# Editing a minibinder against an Acidaminobacter ATPase

The target is an ATPase from Acidaminobacter sp., possibly a single domain of it.

Target sequence: MIQDVLERVKAAETLADGRLSEARTEAEAILKAAKLKAEAMVKDVSVQHVKLRTDACLKAEEEAEQLSGPVLEAARHQSEEIRRSLQDRVEAAAEWAAERIVR

Starting minibinder sequence: SKEAERAKIAELATELIAAITGLINLIKKLIKEKDELEEKLKGVDEEEAEKARERLAEEAKGEIAGAIMPIIDVILDYRIFMVVAKHQ

A model of the two together, with the target as the first chain:
Amino acid sequence: MIQDVLERVKAAETLADGRLSEARTEAEAILKAAKLKAEAMVKDVSVQHVKLRTDACLKAEEEAEQLSGPVLEAARHQSEEIRRSLQDRVEAAAEWAAERIVR
Amino acid sequence: SKEAERAKIAELATELIAAITGLINLIKKLIKEKDELEEKLKGVDEEEAEKARERLAEEAKGEIAGAIMPIIDVILDYRIFMVVAKHQ
Repeated sequence: MIQDVLERVKAAETLADGRLSEARTEAEAILKAAKLKAEAMVKDVSVQHVKLRTDACLKAEEEAEQLSGPVLEAARHQSEEIRRSLQDRVEAAAEWAAERIVR
Repeated sequence: SKEAERAKIAELATELIAAITGLINLIKKLIKEKDELEEKLKGVDEEEAEKARERLAEEAKGEIAGAIMPIIDVILDYRIFMVVAKHQ
């Protein structure tokens, strides 16, 4: 009679321990899944931020190249004018040097 | 970028040194050609010798001008690079 009561209490304790263990395992799984989901969300935002910055940088570089074209062309034109204005002086210097060497 | 600017300046400096070296070597070559010509002109009529010297001088003029122009071109390339870099 006492032995039967003790076995029933023991069985109830074992069942309760089992349910607590299952609840703990389930709670741990929920927390782990939530952590993984939060980490994935943070990574995704970071990836999107990098992509947005990269796209903005590429667009800014493209626009700068378009704006730099007129500056470059003006600089080339001025350099061609300088080169042309110096050409007679170069030829005169070359003639002077040639005569000094040969004669 | 600073690294790109330094790389470009180093490239231009290397080109300038090569162009100056080319001009120096041309002058050495022309002096040697003049000495060789004078040896060949020993005993040649003075009118014919002067025509030969004039031909050499005309060729030398063209070669020297052609060696000076690359030096000027490097300096102008540096100027263009600096103008563009200043606007960025």

All structures and outcomes described here are computed predictions, and none has been tested by experiment.

## 1. Binder positions 76 and 80

Changing leucine 76 to glutamate and isoleucine 80 to aspartate is predicted to reduce binding. In the template, initially the starting design, Leu76 lies against the target's Ser79, Ile82 and Arg83, and Ile80 against its Ala75, Arg76 and Ser79. The mutant has no reliable placement. Despite the nearby arginines, this patch probably needs nonpolar cover, and burying carboxylates is costly.

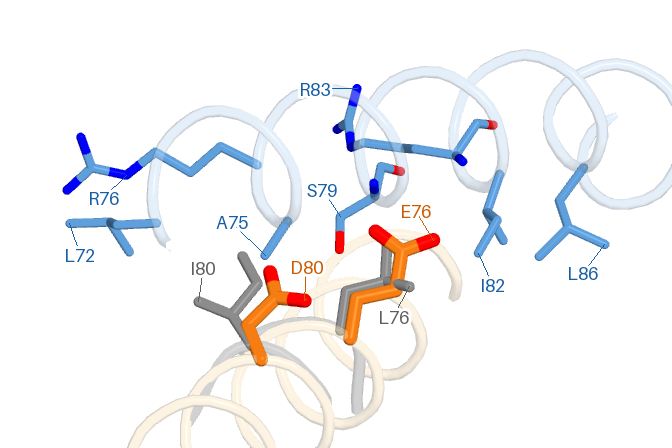
Leucine 76 to glutamate and isoleucine 80 to aspartate, overlaid on the template's pose near target Ala75, Ser79, Ile82 and Arg83, with old side chains gray, new ones orange and target residues blue. The close-ups each come from a single predicted structure, whose polar contacts are dashed; a bond that most other predictions lack is treated as absent in the text.

## 2. Binder positions 56 and 68

For leucine 56 to phenylalanine with isoleucine 68 to leucine, the prediction is unfavorable. The template's Leu56 meets target Val102, and its Ile68 meets target Val90, whereas the mutant cannot be positioned with confidence. Both replacements are hydrophobic, so shape may be the difficulty. The template stays.

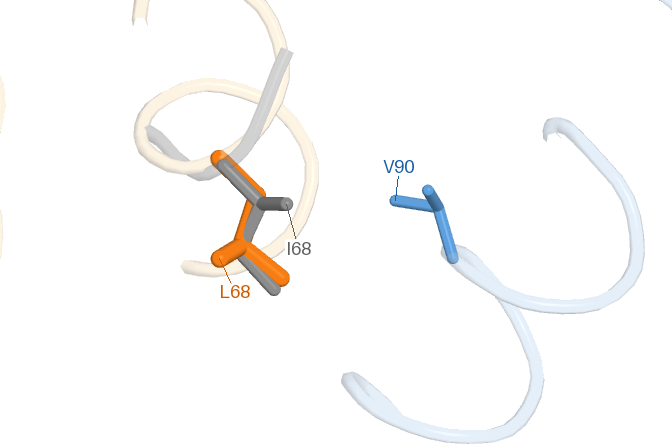
Isoleucine 68 to leucine, overlaid on the template's pose beside target Val90.

## 3. Binder positions 60, 64 and 80

Modeling suggests that, with alanine 60 to glutamate, isoleucine 64 to phenylalanine and isoleucine 80 to leucine, the binder loses affinity. In the template, Ala60 faces target Ala98, and Ile64 covers target Ala94, Ala97 and Ala98. No dependable complex emerges for the mutant. Alanines let helices approach closely, plausibly leaving little room for a charge or a ring, though the edit at 80 may also contribute.

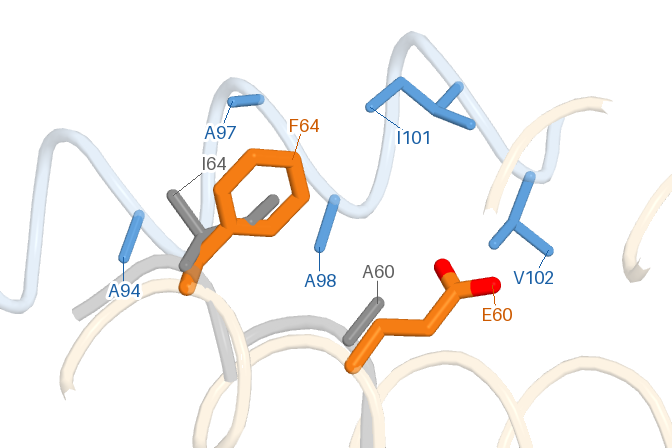
Isoleucine 64 to phenylalanine and alanine 60 to glutamate, overlaid on the template's pose near target Ala94, Ala97 and Ala98.

## 4. Binder positions 50 and 80

Glutamate 50 to glutamine and isoleucine 80 to tyrosine are evaluated together, and the computed call is unfavorable. Glutamine lacks the charge behind Glu50's salt bridge to target Arg103, while tyrosine may be too large for Ile80's place beside target Ala75. Either could explain why the mutant's binding mode is uncertain.

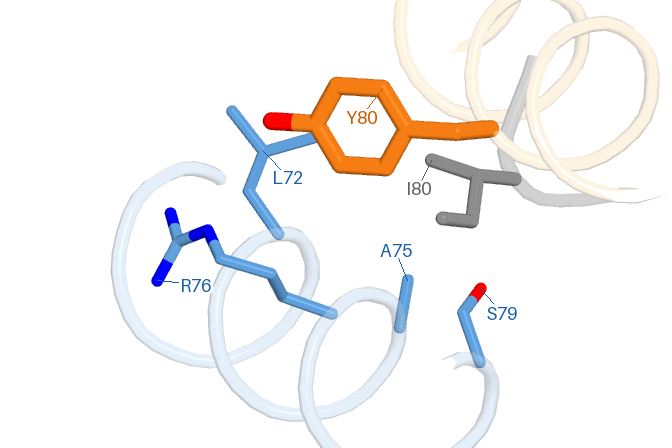
Isoleucine 80 to tyrosine near target Leu72, Ala75, Arg76 and Ser79.

## 5. Binder positions 30 and 80

With leucine 30 to phenylalanine and isoleucine 80 to valine, predicted affinity stays about level with the template. Phe30 keeps the contact with target Ile101, and the shorter Val80 holds target Ala75 and Arg76 but misses Ser79. As the binder shifts, its Ile31 replaces Ile27 against target Ile101, its Arg53 reaches target Val102, and its Ile64 leaves target Ala98. Gains and losses appear to cancel, and neither edit is kept.

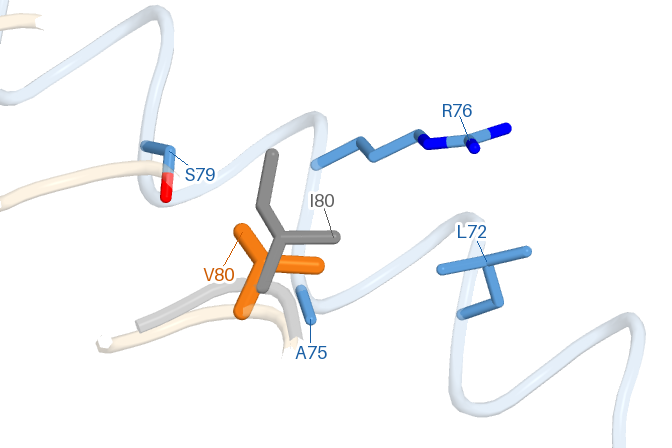
Isoleucine 80 to valine near target Ala75, Arg76 and Ser79, with the template overlaid on the new pose.

## 6. Binder positions 57 and 76

The expected effect of alanine 57 to phenylalanine and leucine 76 to proline is weaker binding. The template's Ala57 touches target Val102, and its Leu76 lies mid-interface; the mutant finds no convincing position. Proline lacks the amide hydrogen that a helix needs and is the natural suspect, but the added ring is not tested separately.

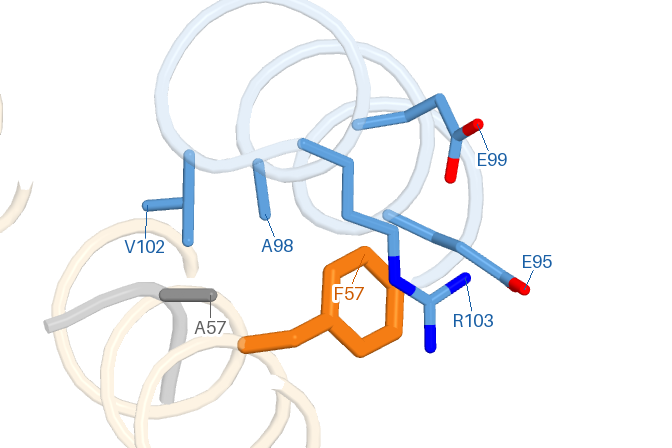
Alanine 57 to phenylalanine near target Ala98, Val102 and Arg103.

## 7. Binder positions 65 and 76

Alanine 65 to phenylalanine, paired with leucine 76 to isoleucine, is predicted to be unfavorable for this target. The binder's Ala65 only grazes target Val90 and Ala94, yet enlarging it in this mutant yields no trustworthy complex. The gap may be too narrow for a ring, or isoleucine, branching nearer the backbone, may fit poorly against target Ile82.

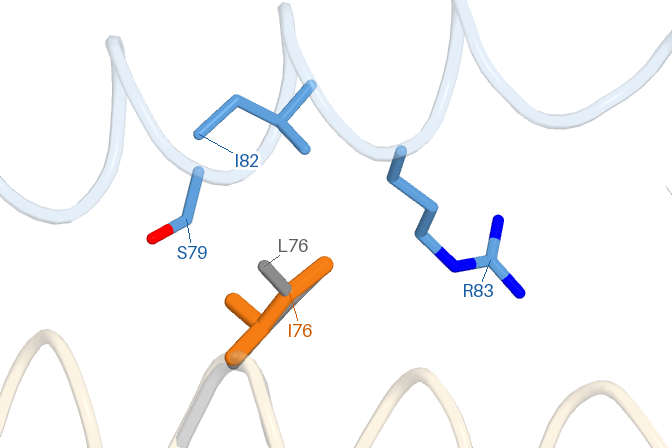
Leucine 76 to isoleucine, overlaid on the template's pose near target Ser79, Ile82 and Arg83.

## 8. Binder positions 34 and 69

Modeling indicates that, upon changing lysine 34 to serine and methionine 69 to tryptophan, the binder gains a great deal of affinity. Met69 touches target Arg83 and Val90; Trp69 keeps these and adds Leu86 and Gln87, its broad ring seemingly suited to spanning successive helical turns. Ser34 exchanges lysine's contact with target Val102 for a hydrogen bond to the backbone of target Ile101.

The binder also moves, bringing its Ile31 onto target Ile101 and its Ala60 away from target Ala98. The credit cannot be divided between the edits, and both enter the new template.

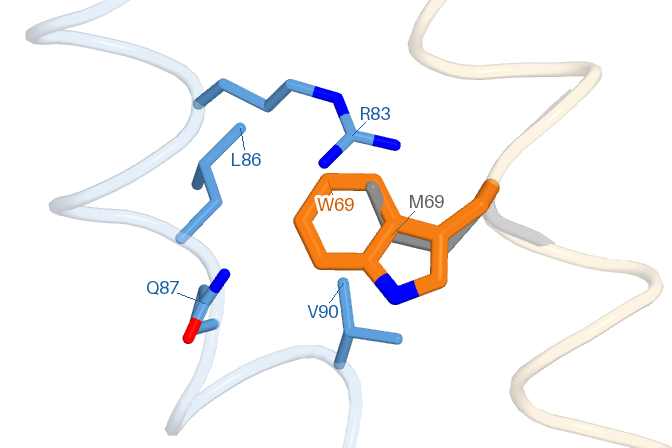
Methionine 69 to tryptophan near target Arg83, Leu86, Gln87 and Val90, with the previous template overlaid on the new pose.

## 9. Binder positions 31 and 83

Assessed together, isoleucine 31 to tyrosine and valine 83 to isoleucine receive a favorable prediction. Binder position 31 still meets target Ile101, and position 83 still meets target Ala75. The larger side chains may cover these nonpolar partners more fully, but the unchanged contacts do not explain the gain. This mutant becomes the template.

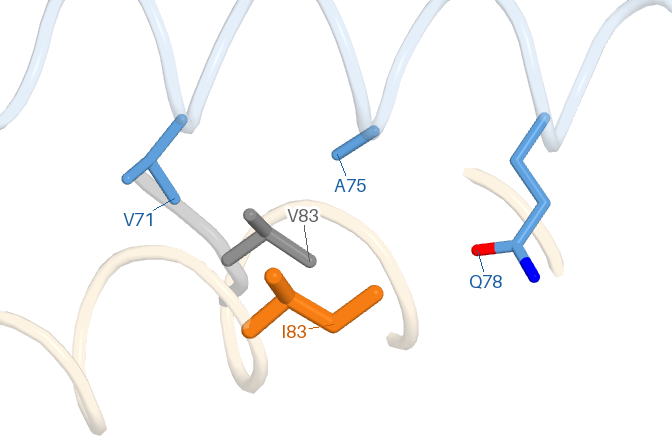
Valine 83 to isoleucine near target Val71, Ala75 and Gln78.

## 10. Binder positions 61 and 83

After lysine 61 to glutamate and isoleucine 83 to methionine, computed affinity falls far below the template's. Lys61 lies along target Ala94 and Glu95 and forms a salt bridge with the latter. The mutant has no credible docking arrangement. Charge reversal probably turns attraction into repulsion, and flexible methionine may also sit less well on target Ala75.

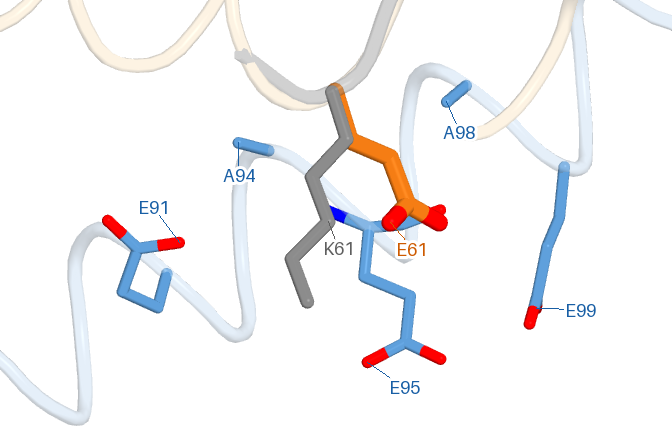
Lysine 61 to glutamate, overlaid on the template's pose near target Glu91, Ala94 and Glu95.

## 11. Binder positions 76 and 79

Changing leucine 76 to phenylalanine and arginine 79 to alanine is expected to reduce binding sharply. The template's Arg79 hydrogen-bonds to target Gln78 and rests along Gln78 and Ile82, beside the binder's Leu76. The mutant's placement is unresolved. Alanine offers neither the reach nor the polar tip of arginine, and phenylalanine may crowd the leucine's site.

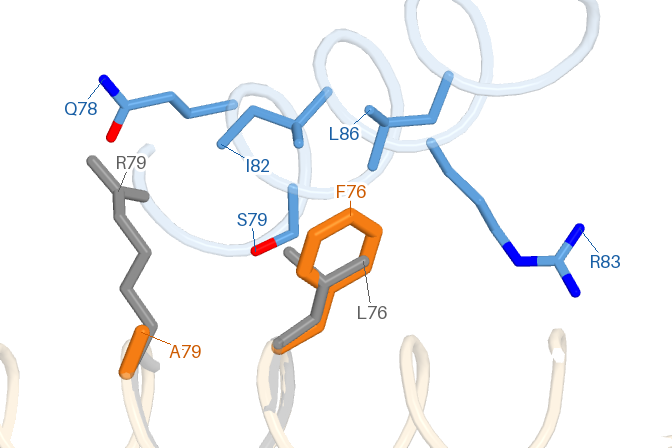
Leucine 76 to phenylalanine and arginine 79 to alanine, overlaid on the template's pose near target Gln78, Ile82 and Arg83.

## 12. Binder positions 13, 57 and 58

For alanine 13 to glutamine, alanine 57 to arginine and glutamate 58 to lysine, the predicted effect is favorable. Arg57 preserves alanine's contact with target Val102 and adds a hydrogen bond to the backbone of Arg103, the target's last residue. Binder positions 13 and 58 have no lasting target contact before or after. The new bond is a plausible cause, though not an isolated one, and all three edits join the template.

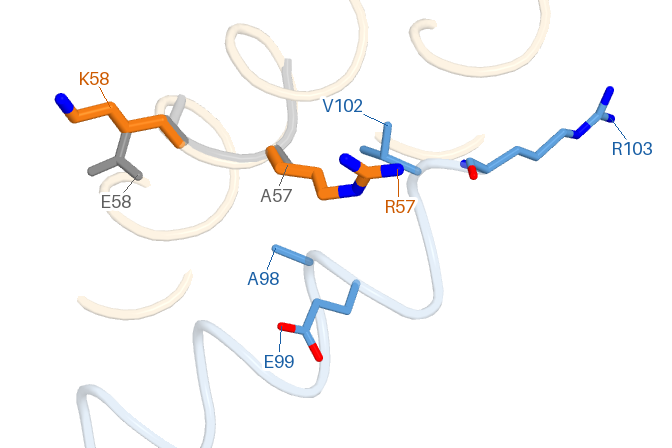
Alanine 57 to arginine and glutamate 58 to lysine near target Glu99, Val102 and Arg103.

## 13. Binder positions 30 and 79

The model suggests that, with leucine 30 to tyrosine and arginine 79 to glutamate, the binder loses much of its affinity. Tyr30 only brushes target Ile101, where leucine sits firmly, and Glu79 gives up arginine's hold on target Gln78 and Ile82. The binder slips, separating its Ile64 from target Ala98 and breaking the hydrogen bond from its Gln88 to target Ser68. Both ends of the interface thus appear weakened.

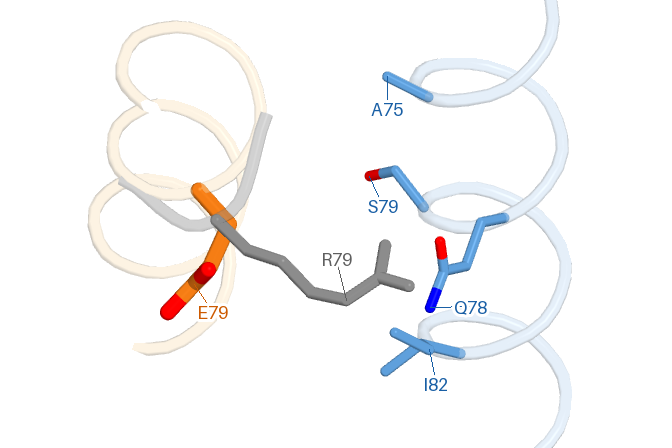
Arginine 79 to glutamate near target Gln78 and Ile82.

## 14. Binder positions 53 and 73

The computed verdict on arginine 53 to tyrosine with aspartate 73 to tryptophan is strongly unfavorable. Tyr53 retains target Val102 and adds packing and a hydrogen bond with target Arg103, whose backbone also bonds to binder Ser34 in the shifted pose. Trp73 touches target Arg83 but cannot reproduce aspartate's salt bridge. That loss may outweigh the additions, a reminder that more contacts need not mean a better design.

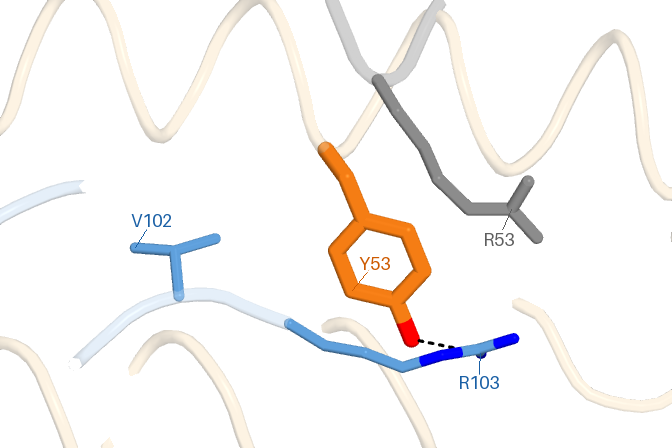
Arginine 53 to tyrosine near target Val102 and Arg103.

## 15. Binder positions 38, 76 and 80

With glutamate 38 to isoleucine, leucine 76 to methionine and isoleucine 80 to valine, predicted affinity is diminished relative to the template. Ile38 loses glutamate's contact with target Arg103. Met76 keeps leucine's partners, but Val80 retains only target Ala75. The pose changes: binder Ile27 leaves target Ile101, and binder Arg57 moves its backbone bond from target Arg103 to Val102. Since valine is tolerated in mutant 5, the loss may depend on the accompanying edits.

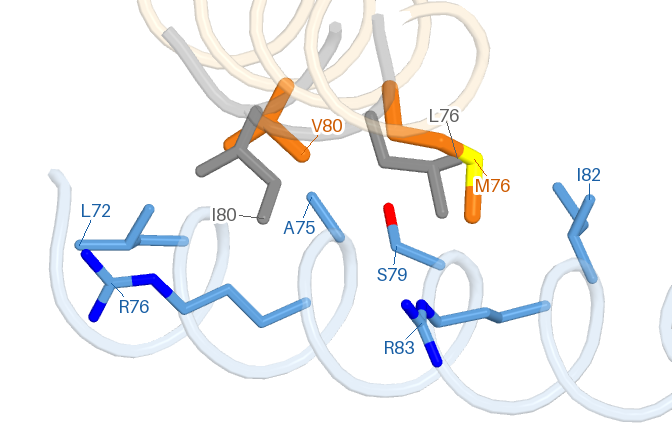
Leucine 76 to methionine and isoleucine 80 to valine near target Ala75, Arg76, Ser79 and Ile82.

## 16. Binder positions 35 and 79

Aspartate 35 to tyrosine with arginine 79 to glutamine is predicted to weaken binding. Asp35 forms a salt bridge with target Arg103, whereas Tyr35 makes no persistent contact. Gln79 loses target Gln78 and scarcely reaches Ile82, and binder Leu76 parts from target Ser79. Glutamine is polar but perhaps too short to stand in for arginine.

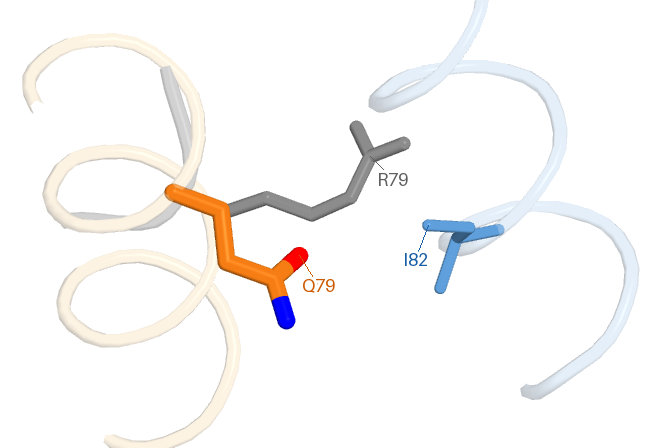
Arginine 79 to glutamine beside target Ile82, with the template overlaid on the new pose.

## 17. Binder positions 34 and 79

For serine 34 to threonine with arginine 79 to isoleucine, the prediction is very unfavorable. Thr34 keeps a hydroxyl but loses the hydrogen bond to target Ile101, merely skimming Ile101 and Val102; its extra methyl may hinder the approach. Ile79 no longer engages the target. In the displaced complex, binder Arg57 gains a bond to the backbone of target Val102, but binder Glu38, Arg53 and Leu76 lose target Arg103, Val102 and Ser79, respectively.

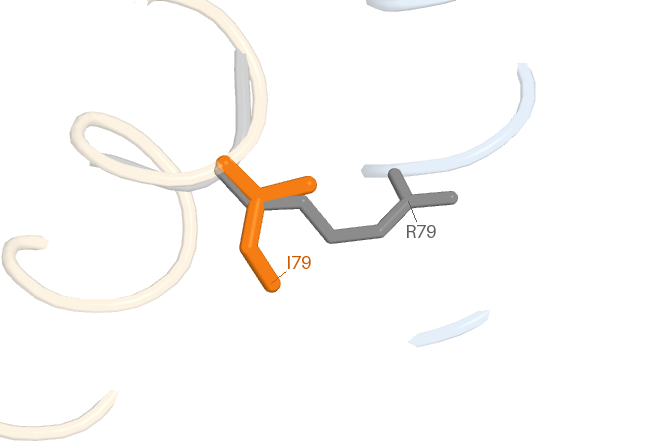
Arginine 79 to isoleucine, with the template overlaid on the new pose and no target residue near enough to draw.

## 18. Binder positions 15 and 69

Modeling suggests that, upon changing glutamate 15 to glutamine and tryptophan 69 to glutamate, the binder loses affinity heavily. Position 15 has no stable target contact in either form. Glu69 abandons the surface that tryptophan covers, from target Arg83 to Val90, and the pose shifts. Loss of this packing is the likelier cause, and no salt bridge to Arg83 replaces it.

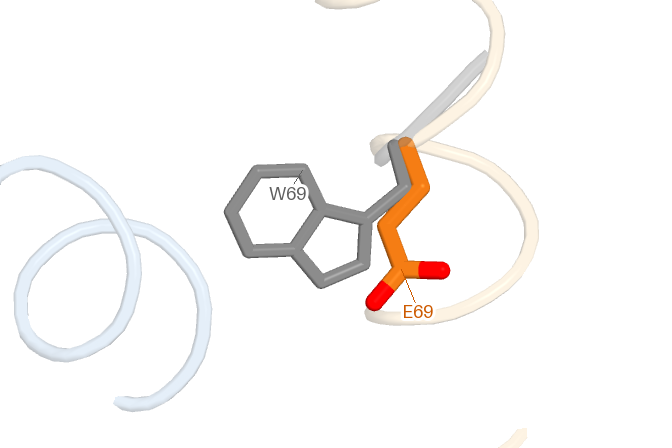
Tryptophan 69 to glutamate, with the template overlaid on the new pose and no target residue near enough to draw.

## What the target wants from a binder

The best design is mutant 12, which carries the edits of mutants 8 and 9 as well as its own. Its interface is modeled with confidence, and its predicted binding far exceeds that of the starting design.

Final sequence: SKEAERAKIAELQTELIAAITGLINLIKKLYKESDELEEKLKGVDEEEAEKARERLRKEAKGEIAGAIWPIIDVILDYRIFMIVAKHQ

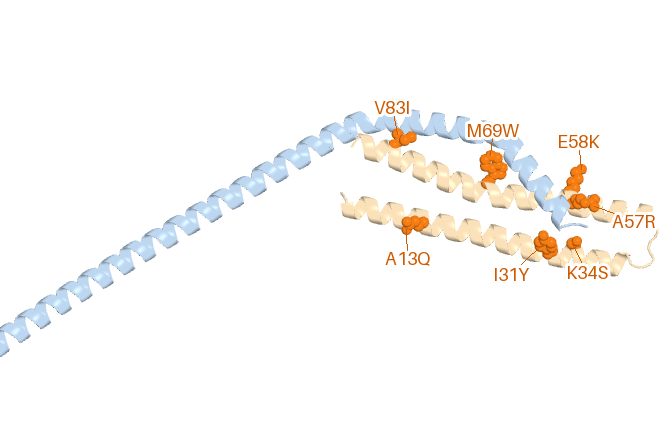
The whole final complex, with the target pale blue, the binder pale orange and side chains that differ from the start as orange spheres.

The predictions favor a nonpolar stripe along the binder's second helix. Ile64 covers the target's Ala94, Ala97 and Ala98, while Ile68 and Ile72 meet its Val90 and Leu86. Binder Leu76, Ile80, Ile83, Val84 and His87 continue the stripe to target Val71. Medium aliphatic side chains suit most of these sites, with a broad tryptophan at 69.

Beside the stripe, the models favor complementary polar groups on the binder: a positive Lys61 for target Glu91 and Glu95, a negative Asp73 for target Arg83, and a long Arg79 for target Gln78 and Ile82. Every mutant replacing Arg79 fares worse, although each carries another edit.

At the target's C-terminal end, the favored binder surrounds Ile101 with its Ile27, Leu30 and Tyr31, and Val102 with its Arg53, Leu56 and Arg57. Its small Ser34 and long Arg57 bond to the target backbone, while its acidic Asp35 and Glu38 meet target Arg103.

The predictions argue against acids at binder positions 60, 61, 69, 76, 79 and 80, rings at 64, 65, 76 and 80, proline within the helix, and trading the aspartates at 35 and 73 for aromatics. Because the edits always come in combination, these cautions are inferences rather than verdicts on single residues.